# Refining a minibinder against a DUF4365 protein

The target was a DUF4365 domain-containing protein from Streptosporangiaceae, and its sequence here may represent a single domain. The site combined a largely nonpolar helical face with neighboring strands and loops.

Target sequence: MGTLDTSACKEWFSVSYVQALAYAAGYTVMIDTVDHLGVDLEIKDRAMRVDVQMKCTEESAAAEDYLSYNLDVRTYNLLSDPGRNVPAYLFVVEVPELRENWISALEDGIHLRKCGYFANMSLLPPTGNRVTKSVRLSRTNKLTVESLDRLMKEARGMA

Starting minibinder, 63 residues: MILKFSKKQRKEFLEMLKQDNAKQTEKLKKSGKISPEEVKAFQQEYSEFIKDFAEAFKELDNN

Folding the sequences together gives this model.
Amino acid sequence: MGTLDTSACKEWFSVSYVQALAYAAGYTVMIDTVDHLGVDLEIKDRAMRVDVQMKCTEESAAAEDYLSYNLDVRTYNLLSDPGRNVPAYLFVVEVPELRENWISALEDGIHLRKCGYFANMSLLPPTGNRVTKSVRLSRTNKLTVESLDRLMKEARGMA
Amino acid sequence: MILKFSKKQRKEFLEMLKQDNAKQTEKLKKSGKISPEEVKAFQQEYSEFIKDFAEAFKELDNN
Repeated sequence: MGTLDTSACKEWFSVSYVQALAYAAGYTVMIDTVDHLGVDLEIKDRAMRVDVQMKCTEESAAAEDYLSYNLDVRTYNLLSDPGRNVPAYLFVVEVPELRENWISALEDGIHLRKCGYFANMSLLPPTGNRVTKSVRLSRTNKLTVESLDRLMKEARGMA
Repeated sequence: MILKFSKKQRKEFLEMLKQDNAKQTEKLKKSGKISPEEVKAFQQEYSEFIKDFAEAFKELDNN
């Protein structure tokens, strides 16, 4: 039995969350890089791809209209680099505290808790921060089949 | 979120995840970026999520 810390466990759930979402939306996911602190994904179809930094966090009691996530500055600058040839997104999946609540059958579908959010990192300016940079993800930018399809189509228009 | 997969899609999705788990496990071994113990823990954790999906799909298939 392996002993990954809770942070790594959540991150791998968030990858499976996005794989299910992309599959439902008709897109392909490739996992590019895996290390202790992050997973880089590509989401693509035959015409377009976007790069995704995948993160996961426990849901918070805070009632704000955005989710705040601290990225290390190196990651932030790689994602926001204007020299990128495809758009880069930060995806954050919020999960309940108890792992047994993450995946279940409900009604006539598979229920993945709780909700994912996205931020278009290609629209963000560089930072002068030394260690971490906070990224705000609007709670209106929920990851859904519809919003994933929209961000993919917007990426096509940017190319 | 709630996603509705057909019975065919459930099987395809599970197979896709199993293949991905094997591919990423091998990639991590070759990279040398994490220890063999961490690679094993990663493979097991991903496998546990695949089981969770399979159990949920089995419940749906029986309804």

The binder's opening strand formed backbone hydrogen bonds with target I110 and L112. Its first helix lay against target Q19, Y23 and I31, while its second ran past target W12 and R99 toward A105. All structures and outcomes here came from computation, and nothing was measured experimentally.

Each variant was built on and compared with the parent sequence, meaning the best design up to that point. Substitutions always refer to the binder.

## Variant 1: M16R, L60N

For the M16R and L60N variant, predicted affinity fell sharply. Near the end of the second helix, L60 had rested on target A105, D108 and G109. Asparagine instead touched target E107 and hydrogen-bonded to the backbone of L106 and G109. In the first helix, R16 leaned on target Y23, which methionine had only grazed. The new hydrogen bonds may have been poor compensation for leucine's packing, though arginine could also have contributed. Neither substitution was kept.

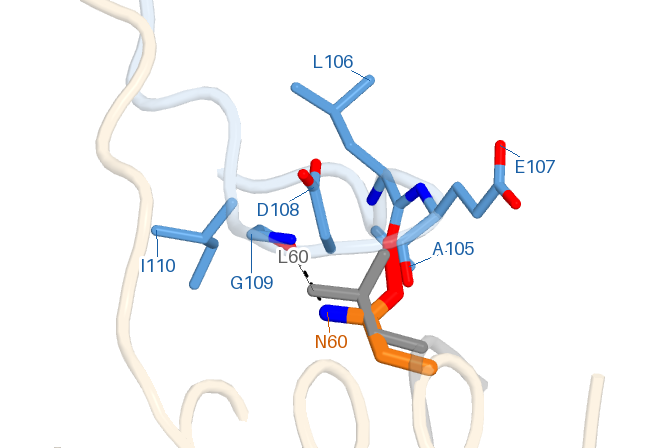
L60N is shown near target A105 and L106 through I110, with the old side chain gray, the new one orange and target residues blue. The close-ups each come from a single predicted structure, whose polar contacts are dashed; the discussion ignores those that don't recur across predictions.

## Variant 2: L17M, L28M

In the prediction, L17M and L28M together seemed favorable to binding. Both lay in the first helix. M17 only brushed target S16 and Q19, where leucine had packed against Q19, and M28 preserved the contact with target V34. Binder E38 lost its hydrogen bond to target H36. These contacts did not explain the gain. This variant became the parent sequence.

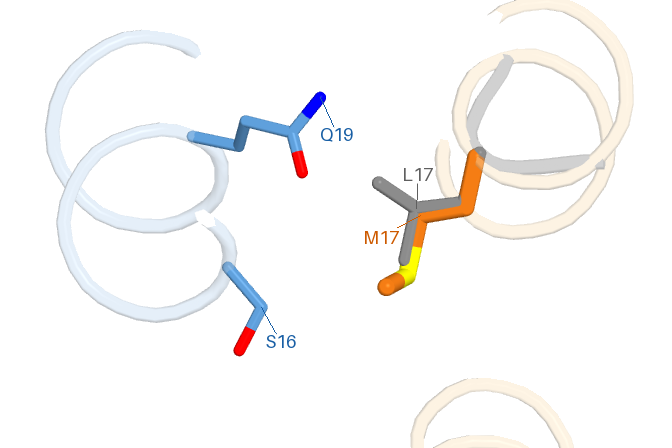
L17M is shown beside target S16 and Q19.

## Variant 3: E48D, F49D

With E48D and F49D, the modelled grip on the target loosened greatly, and the binder could not be placed reliably. In the second helix, E48 had hardly reached target R99, but F49 had nestled among target C9, W12, F13, R99 and W102. Burying a carboxylate in such aromatic surroundings probably cost too much, because charged groups resist losing their water. The pair was discarded.

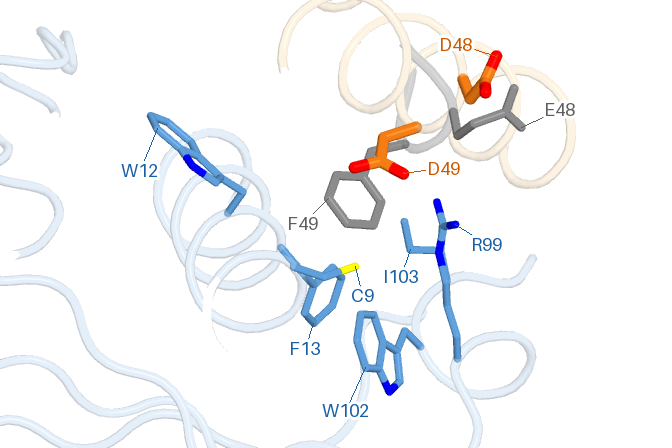
F49D and E48D are laid onto the earlier design's pose, near target C9, W12, F13, R99 and W102.

## Variant 4: F42A, E48H, E59Q

What F42A, E48H and E59Q did to predicted binding was essentially nothing. Along the second helix, A42 still met target W12, H48 still skimmed target R99, and Q59 still lay against target A105. This suggested that the ring at position 42 was dispensable. The parent sequence stayed unchanged.

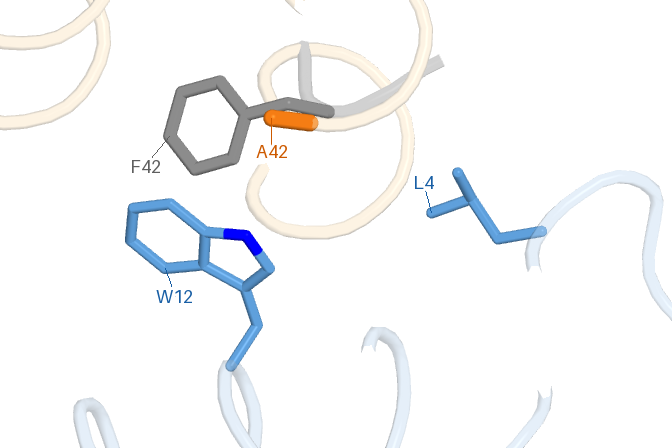
F42A is shown with target L4 and W12.

## Variant 5: L3Y, E12K

Per the model, L3Y with E12K probably lowered affinity severely, and no dependable pose emerged. On the binder's strand, L3 had packed against target A20 and A24 while pairing with the backbone of I110. In the first helix, E12 had hydrogen-bonded to target Y23. Tyrosine may have been too bulky to let the strand settle, but its effect was not isolated. Both were dropped.

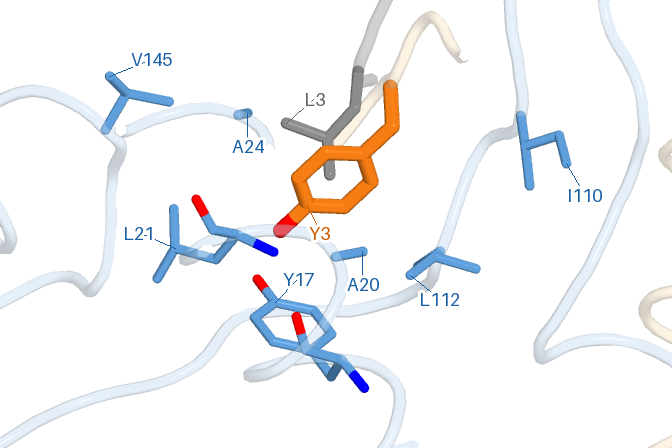
L3Y is shown among target Y17, A20, L21, A24, I110 and L112.

## Variant 6: I2L, E37D, D52E, F53Y

For the variant carrying I2L, E37D, D52E and F53Y, computed affinity stayed level. L2 kept its predecessor's contacts and added target I110, while position 37 had no lasting partner. In the second helix, E52 retained the salt bridge to target R99 but left I103. Y53 still packed against target I103, I110 and L112, losing A20 and gaining hydrogen bonds to S16. The extra polar bonds brought no evident net benefit, and the set was not adopted.

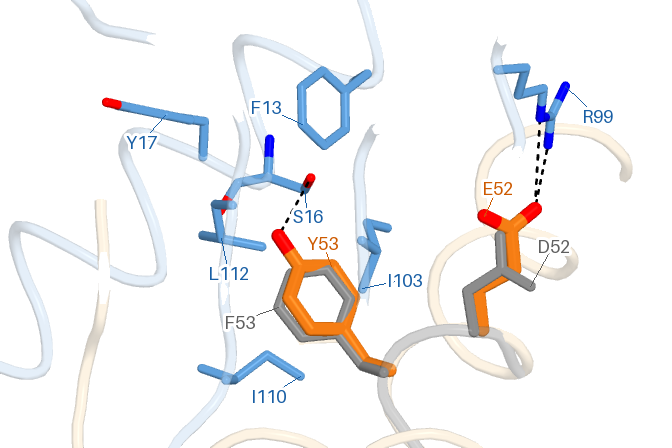
F53Y and D52E are shown with target S16, R99, I103, I110 and L112.

## Variant 7: E45R, Y46E, E59R, L60I

Placed in the parent sequence, E45R, Y46E, E59R and L60I appeared strongly unfavorable to modelled binding. In the second helix, Y46 had packed against target W12 and hydrogen-bonded to Q19, whereas glutamate scarcely reached target W12 and S16. R45 lost a salt bridge to target R99, R59 stayed on target A105, and I60 lost contact with that alanine. Exchanging an aromatic ring for a charge beside tryptophan was one plausible cause. None was retained.

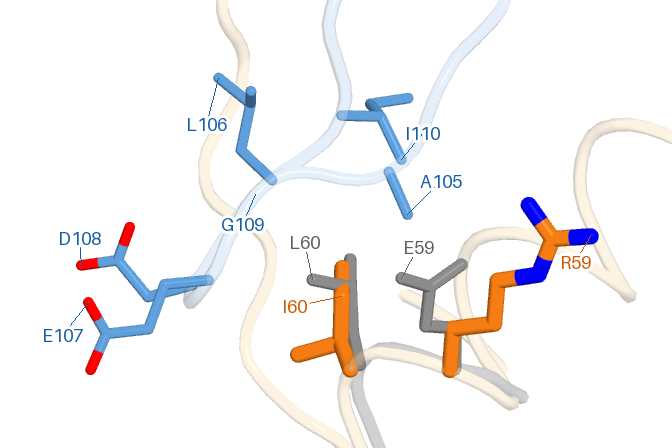
L60I and E59R are shown near target A105, D108 and G109.

## Variant 8: E48K, F49D, L60F

The predicted grip of the E48K, F49D and L60F variant weakened drastically. The binder shifted, and D49 left the aromatic patch to form a salt bridge with target K133 and hydrogen bonds with S134. Neither K48 nor F60 found a stable partner. The shift again suggested that aspartate suited the original patch poorly, and the variant was set aside.

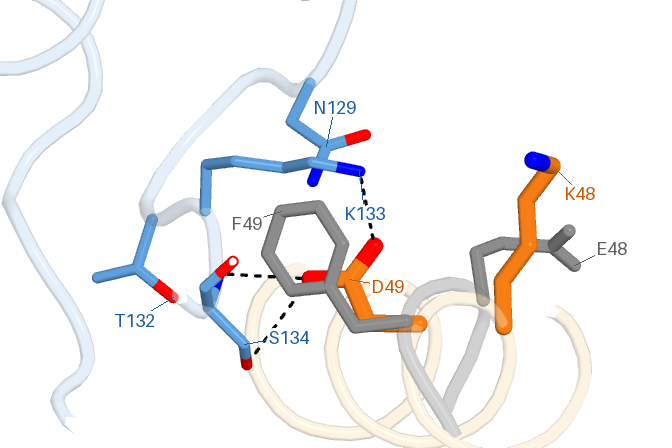
F49D and E48K are shown near target K133 and S134, with the old binder laid onto the new pose.

## Variant 9: K4Y, D20S, A41E

Together, K4Y, D20S and A41E made almost no difference to expected binding. In the loop after the strand, Y4 gave up a salt bridge to target D108 but packed against it and G109. In the helices, S20 preserved the hydrogen bond to target Q19, and E41 touched target L4 but no longer T3. The salt bridge thus seemed replaceable. The parent sequence stood.

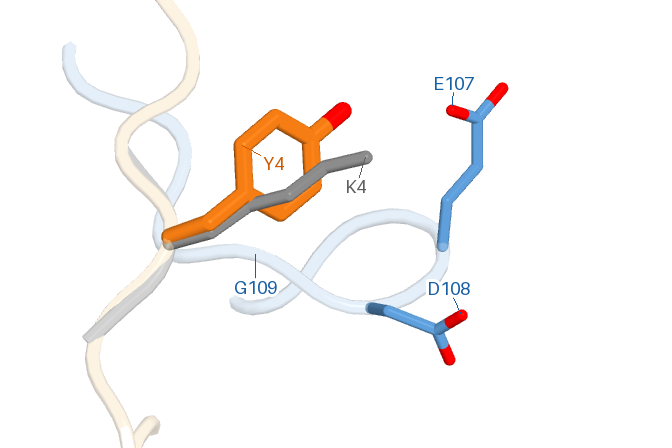
K4Y is shown beside target E107, D108 and G109.

## Variant 10: M1L, M16Q, F49G

According to the model, M1L, M16Q and F49G probably cut affinity substantially. L1 preserved the strand's contacts with target Y17, L21 and L112, but Q16 lost touch with target Q19. G49 retained only faint contact with target W12 and R99. Glycine both removes packing and tends to destabilize helices, which may have mattered here. The substitutions were rejected.

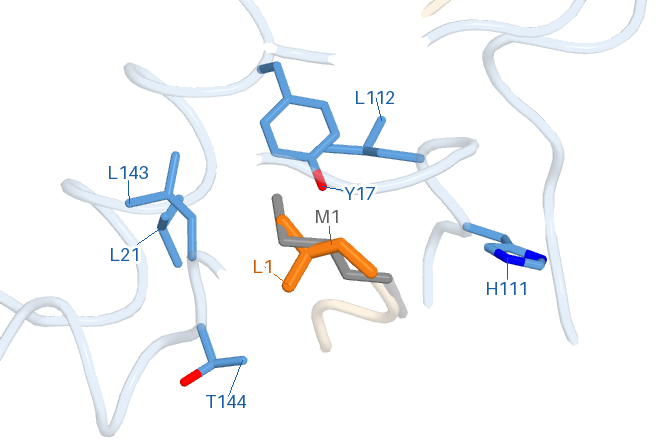
M1L is shown among target Y17, L21, H111 and L112.

## Variant 11: E12D, F42N, E45A

For the E12D, F42N and E45A variant, predicted affinity rose. N42 hydrogen-bonded to target W12 where phenylalanine had packed, and binder M28 now reached that tryptophan too. D12 surrendered the hydrogen bond to target Y23. A45 lost the salt bridge to target R99 and lightly touched A8, C9 and W12. Asparagine can accept a hydrogen bond from an indole, and alanine favors helices, so a better fit around target W12 may have outweighed the losses. All three entered the parent sequence.

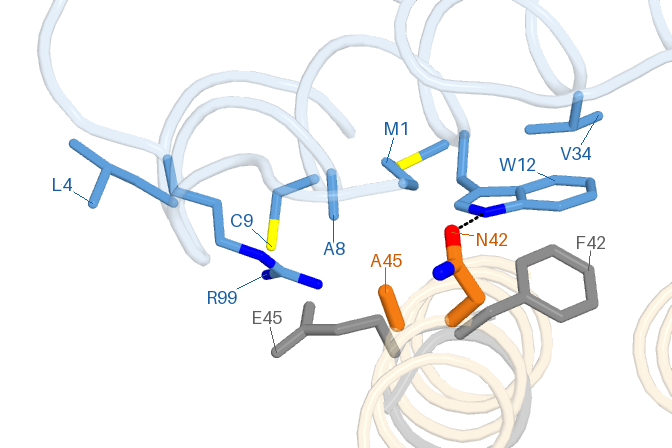
E45A and F42N are shown with target A8, C9, W12 and R99.

## Variant 12: F13M, M16L, E48W, F49R

The combination of F13M, M16L, E48W and F49R looked highly unfavorable to computed binding. Binder positions 13 and 16 both lost contact with target Q19, while W48 settled against target L4 and R99. R49 lay along target W12 and F13 and hydrogen-bonded to S16 and Q19, but those bonds may not have repaid the cost of burying its charge. Nothing was carried forward.

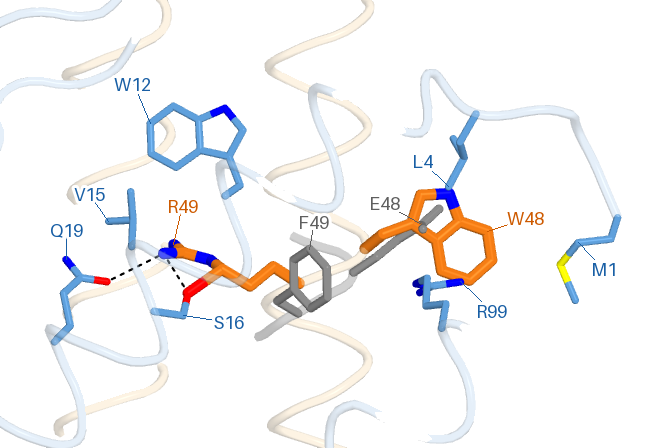
F49R and E48W are shown with target L4, W12, S16, Q19 and R99.

## Variant 13: F13L, Y46M

With F13L and Y46M, the modelled hold on the target loosened. In the first helix, L13 kept target A20 and Y23 but lost Q19. M46 still touched target W12, though without tyrosine's ring or its hydrogen bond to target Q19. Binder M28 also lost contact with the tryptophan, so poorer packing there was a possible cause. The parent sequence was retained.

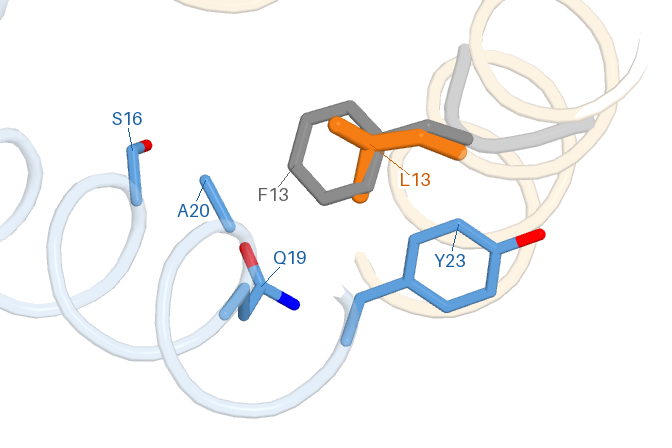
F13L is shown near target S16, Q19, A20 and Y23.

## Variant 14: Q9I, F49E

What Q9I and F49E did to predicted binding was reduce it steeply, leaving the binder's placement uncertain. Q9 in the first helix had rested against target Y23, and F49 had occupied the patch around target W12 and F13. Another charge at position 49 was the likelier cause, although Q9I was not tested alone. Both were discarded.

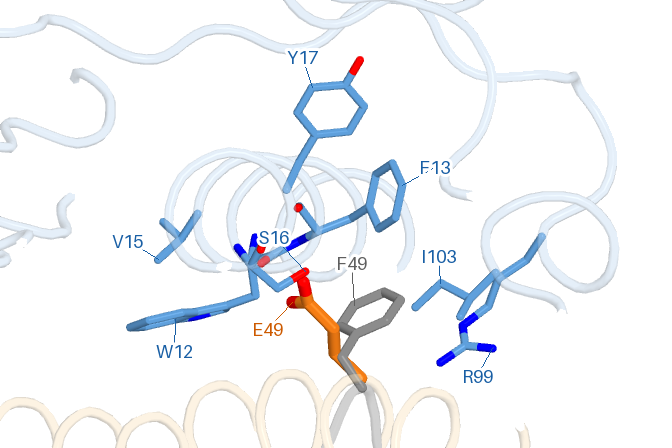
F49E is laid onto the earlier design's pose, near target W12, F13, R99 and I103.

## Variant 15: F13L, K23Q, Y46F, F49A

Per the model, F13L, K23Q, Y46F and F49A probably boosted affinity. F46 lacked the hydrogen bond to target Q19 but packed against both W12 and I31. A49 merely grazed target W12, F13 and S16, L13 again met target A20 and Y23, and Q23 made no lasting contact.

The large ring at position 49 was therefore dispensable in this setting, perhaps because alanine is uncharged and, unlike glycine, supports a helix. The contrast with variant 13, which shared F13L, hinted that a ring mattered more at position 46, though no single substitution could be credited. This variant became the parent sequence.

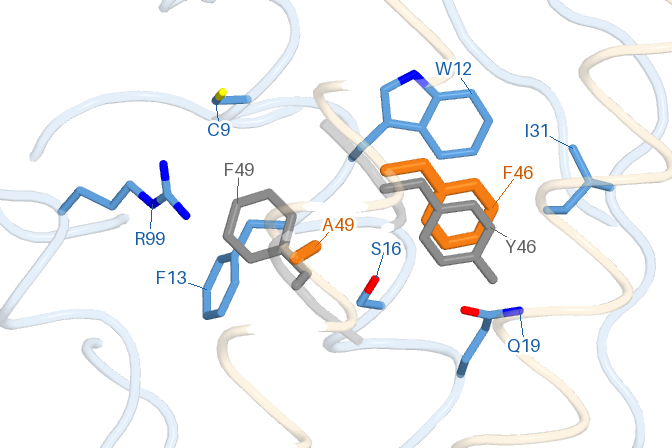
F49A and Y46F are shown with target W12, F13, S16, Q19 and I31.

## Variant 16: L13M, E48M, A56I

For the L13M, E48M and A56I variant, expected affinity held steady. M13 kept target A20 and Y23. In the second helix, I56 reached beyond target I103 to S104, A105 and I110, while M48 touched target M1 and R99 but lost the salt bridge that E48 had by then formed with R99. Gains and losses may have cancelled, and the set was not adopted.

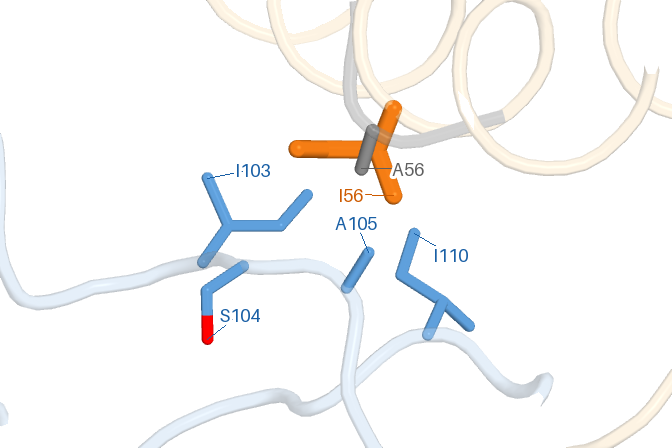
A56I is shown beside target I103, S104, A105 and I110.

## What the target wants from a binder

The best design overall was variant 15, predicted to bind far better than the start and with a confidently modelled interface. It carried E12D, F13L, L17M, K23Q, L28M, F42N, E45A, Y46F and F49A.

Final sequence: MILKFSKKQRKDLLEMMKQDNAQQTEKMKKSGKISPEEVKANQQAFSEAIKDFAEAFKELDNN

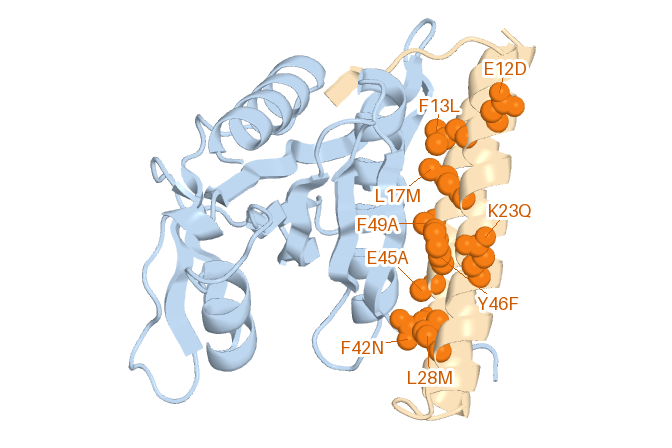
The whole final complex is shown with the target pale blue, the binder pale orange and side chains that differ from the start as orange spheres.

The predictions favored a strand paired with target I110 and L112, bearing nonpolar M1 and L3, alongside hydrophobic packing from binder F5, L13, F53, F57 and L60. Around target W12, they favored a hydrogen-bonding asparagine at binder position 42, a small alanine at 45 and an aromatic ring at 46. Acidic side chains at 48 and 52 complemented target R99, and a polar one at 20 engaged target Q19.

Position 49 accommodated phenylalanine or alanine, whereas every variant with a charge or glycine there was predicted to bind far worse. The predictions also argued against tyrosine at 3, losing the ring at 46, and replacing binder M16 or L60. Because substitutions always came in groups, each of these preferences remained an inference.